# Side-chain preferences of a minibinder against FMN reductase

The surface covered by the binder, on an FMN reductase from the Terrabacteria group, consisted mainly of loops and helical segments. It included a polar region bearing an arginine, a stretch of glycine and alanine with accessible backbone, and a helix presenting a proline and a tryptophan. The binder was a miniprotein of 68 residues.

Target sequence: MKKILFIVGSLRQNSFNKQLSEFVAKELKGKAEVSYLDYSKLPLMNQDIERDDLQVIQEIRKQIKEADLLWVFSPIYNKNMPGGLKNLFDWLSRSLDKNNPKGESAIHNKKVTVSSVGAGGFDYLFDSFTDLLKFIRTNVVGEFSDIPINPEAWNTGNITLSPESIHKIEKQISAVLEN

Starting binder sequence: MRRFFVKDGDGYREVDEDEYIEALAFKFQRENDDFIGYDADDPEFREFLLQVIDVKVEDGDTETKLPF

At the outset, the binder's first helix lay against target Trp154, the following loop reached target Arg12, Phe16 and Tyr77, and the second helix crossed target Ala119 and Pro151. Each variant was made from, and compared with, the best design up to that point, termed the working design. All structures and binding effects described here were computed, and none was measured experimentally.

(1) The variant with valine in place of Gln51 was expected to bind far more weakly than the starting design. In the binder's second helix, Gln51 had rested against target Pro151, whereas the variant could not be placed reliably on the target. Valine is shorter and branches close to the backbone, so it may have both reached the proline poorly and unsettled the helix.

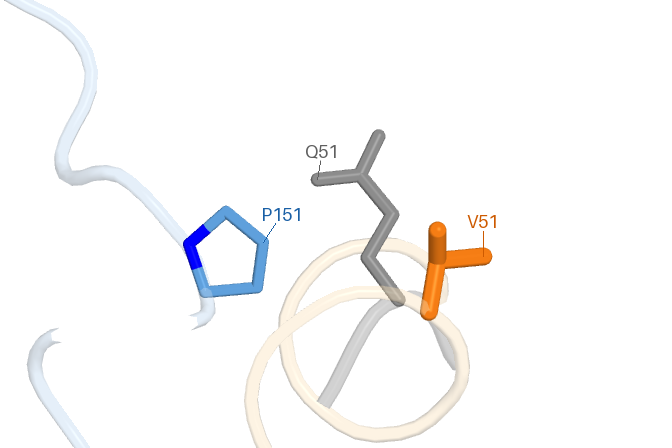
Valine in place of Gln51 near target Pro151, with the variant laid onto the earlier design's pose (old side chain gray, new side chain orange, target blue). Here and below, any dashes link polar atoms that lie close in one sampled model; some don't hold up in repeat predictions, and the text doesn't count them.

(2) With glutamate in place of both Asp18 and Asp34, predicted binding improved. Position 18, in the first helix, made no stable target contact in either form. In the loop, Glu34 preserved the aspartate's salt bridge to target Arg12, its hydrogen bonds to Asn17 and the backbone of Phe16 and Asn17, and its packing against Phe16 and Pro75, while adding contact with Ser10 and Ser15. Elsewhere, binder Leu24 left Trp154, binder Asn32 left Phe16, and binder Asp33 lost a backbone hydrogen bond to Tyr77. The longer acid probably filled the polar site better, although neither mutation was tested alone. Both were carried into the working design.

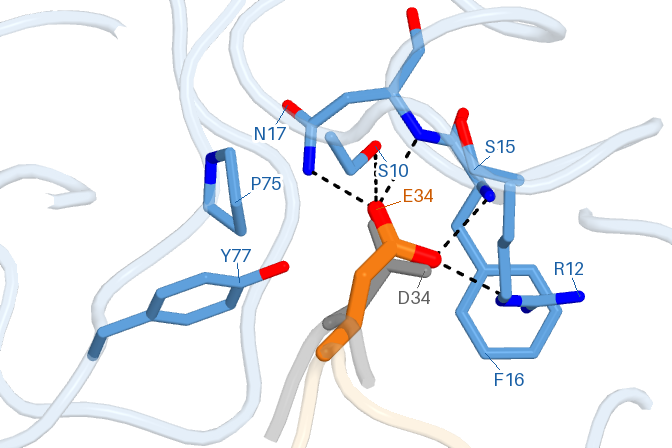
Glutamate in place of Asp34, among target Ser10, Arg12, Ser15, Phe16, Asn17, Pro75 and Tyr77.

(3) After glutamate was put in place of Asp33 and tyrosine in place of Phe45, modelled affinity was sharply reduced. Loop residue Asp33 had formed a salt bridge with target Arg12 and lain against Tyr77, while Phe45, in the second helix, had met target Ala119 through packing and a backbone hydrogen bond. No dependable complex emerged for the variant. Either enlarged side chain might have crowded its site, but their effects could not be separated.

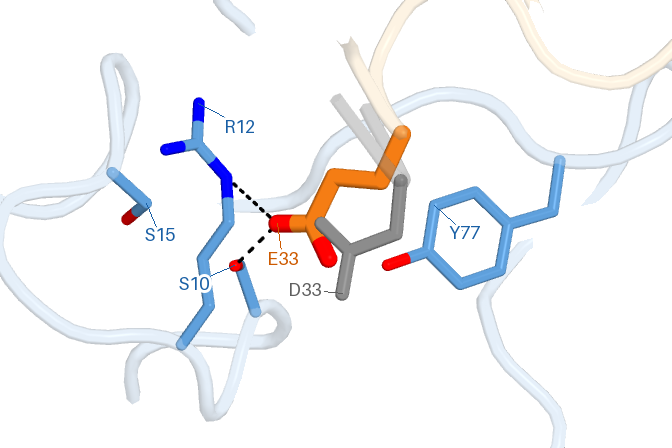
Glutamate in place of Asp33, beside target Ser10, Arg12, Ser15 and Tyr77.

(4) A variant carrying methionine in place of Lys27 and alanine in place of Glu34 was expected to bind much less tightly than the working design. Its position on the target was uncertain. Lys27, in the first helix, had only grazed target Trp154, whereas Glu34 had bonded to Arg12, Phe16 and Asn17. Removal of the carboxylate was thus the likelier cause, though the methionine may have contributed.

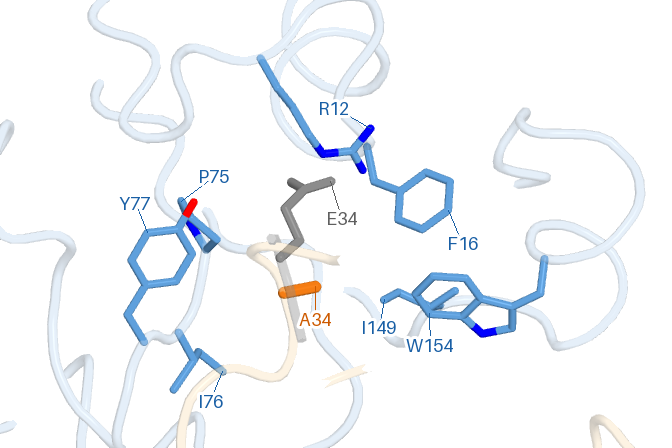
Alanine in place of Glu34, with target residues including Arg12, Phe16, Pro75 and Tyr77.

(5) With tyrosine in place of Phe28, computed binding held roughly steady. Both rings lay against target Trp154 from the first helix, and the loss of contact between binder Lys56 and that tryptophan carried no evident cost. The added hydroxyl appeared to be tolerated without offering anything useful, and the working design kept its phenylalanine.

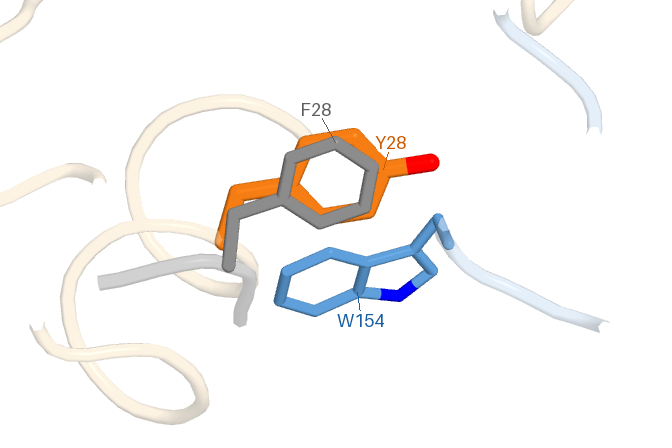
Tyrosine in place of Phe28, next to target Trp154.

(6) Predicted affinity with glutamine in place of Phe28 and serine in place of Tyr38 was greatly reduced. Phe28 had contacted target Trp154, and loop residue Tyr38 had covered target Ala119 and Gly120 while hydrogen bonding to their backbone. The variant had no well-defined binding mode. Exchanging both aromatic rings for smaller polar groups plausibly removed packing at both sites, but neither mutation could be blamed individually.

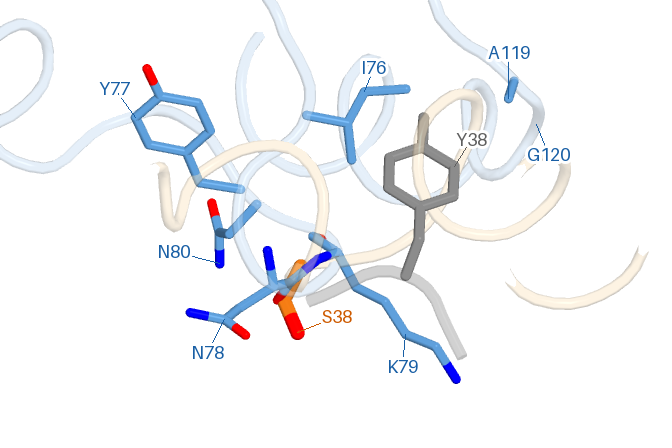
Serine in place of Tyr38, with the variant laid onto the earlier design's pose and target residues including Ile76, Ala119 and Gly120.

(7) One would have expected the variant with arginine in place of Lys27 and isoleucine in place of Asp33 to bind far more weakly than the working design. Lys27 had been marginal at target Trp154, while Asp33 had paired with target Arg12, and no trustworthy arrangement was found after their replacement. Isoleucine cannot form a salt bridge, which offered a plausible explanation, although an effect of the new arginine was not excluded.

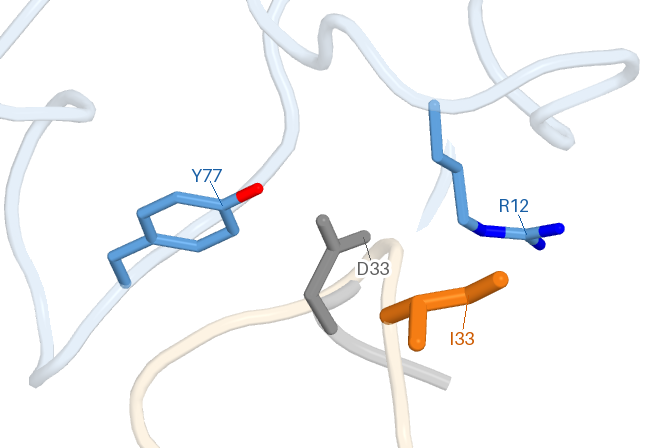
Isoleucine in place of Asp33 near target Arg12 and Tyr77, with the variant superposed on the earlier design's pose.

(8) With tyrosine in place of Val52, modelled binding weakened. The valine, in the second helix, had touched both Pro151 and Trp154 of the target, but the tyrosine retained only the latter. Binder Glu31, Asn32 and Phe35 gained contact with Trp154, while binder Lys56 lost it and Phe35 parted from target Phe16. The large ring seemed to have rearranged a junction better suited to a compact side chain.

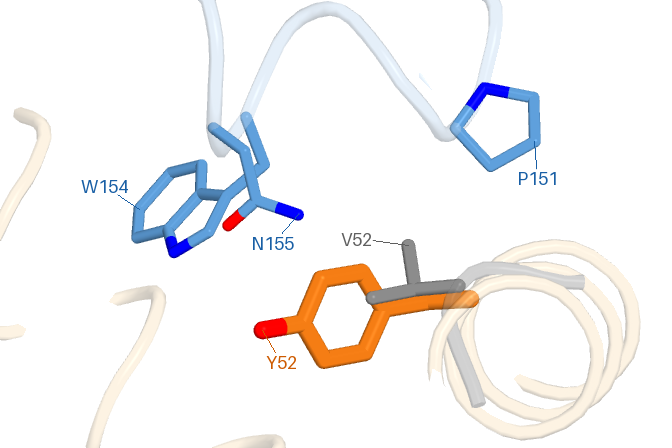
Tyrosine in place of Val52, beside target Pro151, Trp154 and Asn155.

(9) After histidine was put in place of Glu34, computed affinity fell steeply. The glutamate had engaged target Arg12, Phe16 and Asn17, whereas the variant settled into no reliable position. A bulky, largely neutral imidazole was presumably a poor substitute for a carboxylate among an arginine and backbone amide groups.

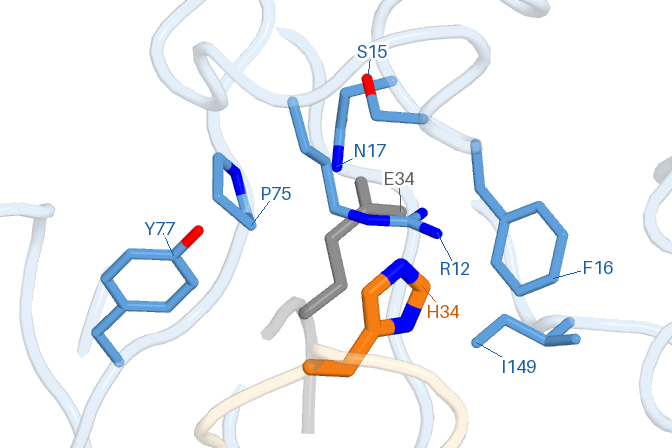
Histidine in place of Glu34, with target residues including Arg12, Ser15, Phe16 and Asn17.

(10) The variant with methionine in place of Phe28 was expected to bind far more tightly than the working design. Methionine maintained the contact with target Trp154, which binder Phe35 now also reached and binder Lys56 no longer did. A flexible thioether may have fitted around the indole better than the rigid ring of phenylalanine or tyrosine. The new Phe35 contact was not a sufficient explanation, since it had also appeared in variant 8. Met28 joined Glu18 and Glu34 in the working design.

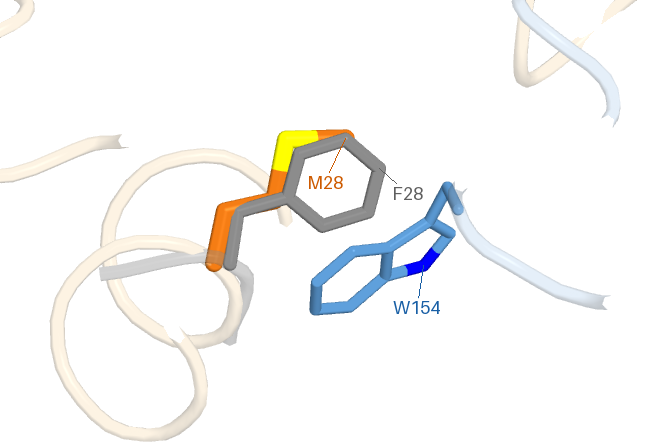
Methionine in place of Phe28, next to target Trp154.

(11) With aspartate in place of Glu44, predicted binding remained about the same. From the second helix, Glu44 had lain against target Gly120 and hydrogen bonded to the backbone of Gly121. The shorter aspartate merely brushed these residues and Ala119, suggesting that the original interactions contributed little, as is common for polar contacts that compete with water. The mutation was not retained.

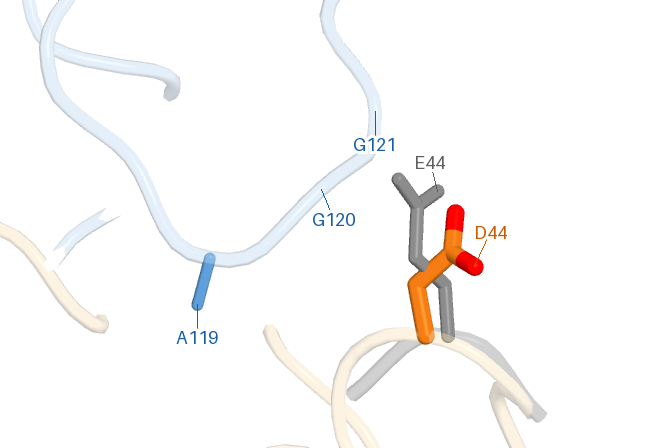
Aspartate in place of Glu44, near target Ala119, Gly120 and Gly121.

(12) Modelled affinity with valine in place of Glu31 was strongly reduced. Both residues made only glancing contact with target Trp154 from the first helix. However, binder Lys27 lost its packing against that tryptophan, and binder Glu44 lost its hydrogen bond to target Gly121. The latter had seemed dispensable in variant 11, so the contacts explained the decline only partly. Valine's lower helical propensity may have disturbed the helix leading into the binding loop.

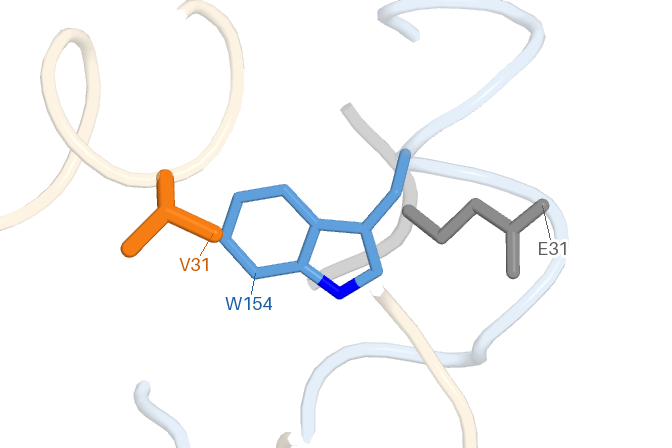
Valine in place of Glu31 near target Trp154, with the old binder laid onto the new pose.

(13) One would have expected the variant with glutamine in place of Lys7 to bind more weakly than the working design. Neither residue, in the binder's first strand, had a persistent contact with the target, although binder Glu31 gained packing against target Trp154. The contacts did not account for this result.

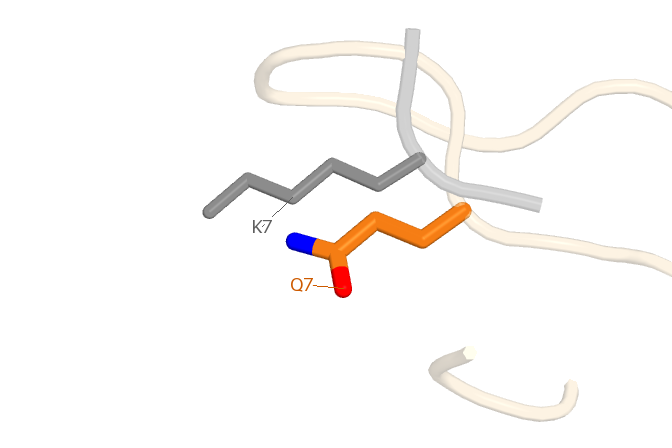
Glutamine in place of Lys7, with no target residue close enough to be drawn.

(14) With leucine in place of Phe68, computed binding was essentially unchanged. This C-terminal position had no lasting contact with the target before or after the mutation, consistent with its indifference to an exchange of hydrophobic side chains. The working design was left as it stood.

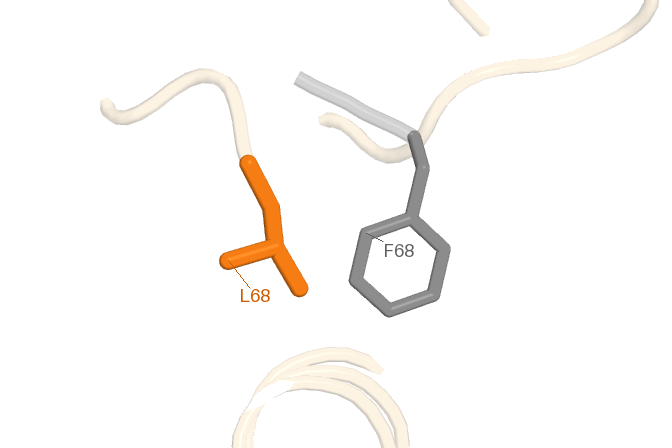
Leucine in place of Phe68, with the old binder laid onto the new pose and no target residue near enough to show.

(15) After glutamine was put in place of Phe48, predicted affinity dropped severely. The phenylalanine had extended from the second helix across target Ala119, Ile149 and Pro151, and without it no convincing complex was obtained. A polar amide was probably unable to cover this nonpolar patch as the ring had done.

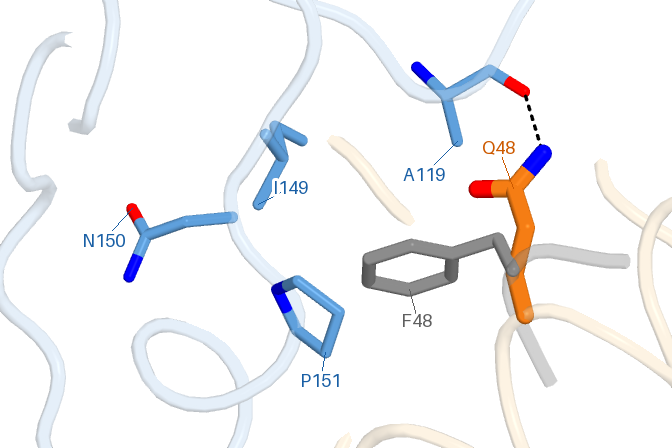
Glutamine in place of Phe48, with target Ala119, Ile149, Asn150 and Pro151.

(16) A variant with aspartate in place of Gln29 and lysine in place of Leu50 was expected to bind much more weakly than the working design. Neither original residue, in the first and second helices respectively, had consistently touched the target, yet the variant's placement became uncertain. Direct contacts therefore offered no explanation. One or both new charges may have disturbed the binder's own fold.

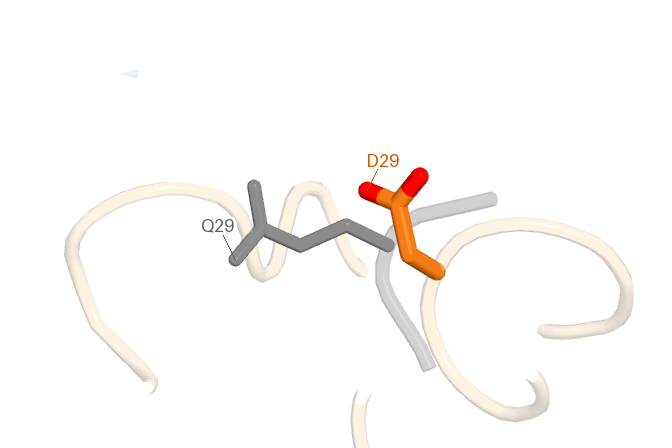
Aspartate in place of Gln29, with no target residue within drawing distance.

(17) With glutamine in place of Glu34, modelled binding weakened. Glutamine still touched target Phe16, but gave up the salt bridge to Arg12 and the hydrogen bonds to Phe16 and Asn17, turning instead to Ile149 and the backbone of Val117. Binder Asp33 also lost a hydrogen bond to target Ser10, and binder Phe35 separated from Phe16 and Ala119. Because glutamine closely matches glutamate in size, the negative charge appeared to be what held this part of the loop in position.

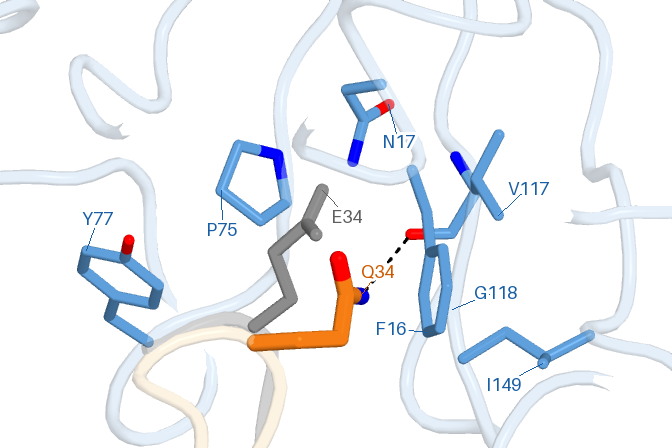
Glutamine in place of Glu34, with target residues including Phe16, Asn17, Val117 and Ile149.

The best design overall was variant 10, which carried glutamate in place of Asp18, methionine in place of Phe28 and glutamate in place of Asp34. It was predicted to bind far better than the starting design, and its interface was modelled with confidence.

Final binder sequence: MRRFFVKDGDGYREVDEEEYIEALAFKMQRENDEFIGYDADDPEFREFLLQVIDVKVEDGDTETKLPF

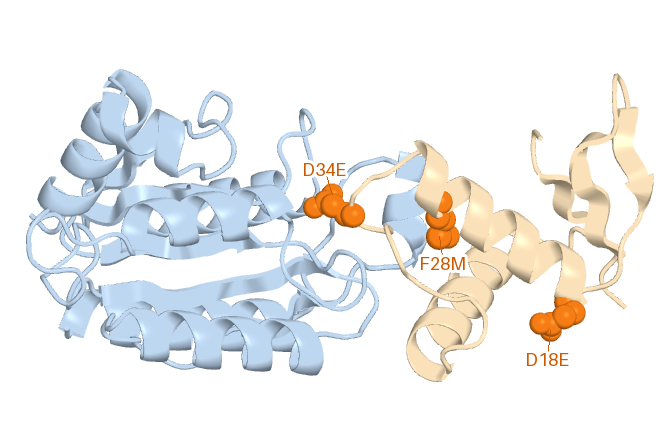
The whole final complex, with the target in pale blue, the binder in pale orange and the side chains that differ from the start as orange spheres.

Taken together, the predictions favored an acidic binder loop at target Arg12, supported by hydrophobic packing. The clearest preference was for a carboxylate at binder position 34, where glutamate outperformed glutamine and histidine and, in a paired mutation, aspartate and alanine. On the nonpolar surface, the predictions favored flexible methionine at position 28 against target Trp154, phenylalanine at position 48 over Ala119, Ile149 and Pro151, and compact valine at position 52. Binder Asp33, Tyr38 and Phe45 also appeared worth preserving, although each was changed only alongside another residue, and the case for Phe35 rested on its contacts alone.

Positions 44 and 68 tolerated conservative exchanges. The predictions disfavored neutralizing position 34, making position 48 polar, placing a large ring at position 52, and introducing valine at helical positions 31 or 51. They also argued for caution with charge changes away from the interface, since a lack of target contact did not ensure that a residue could be replaced without cost.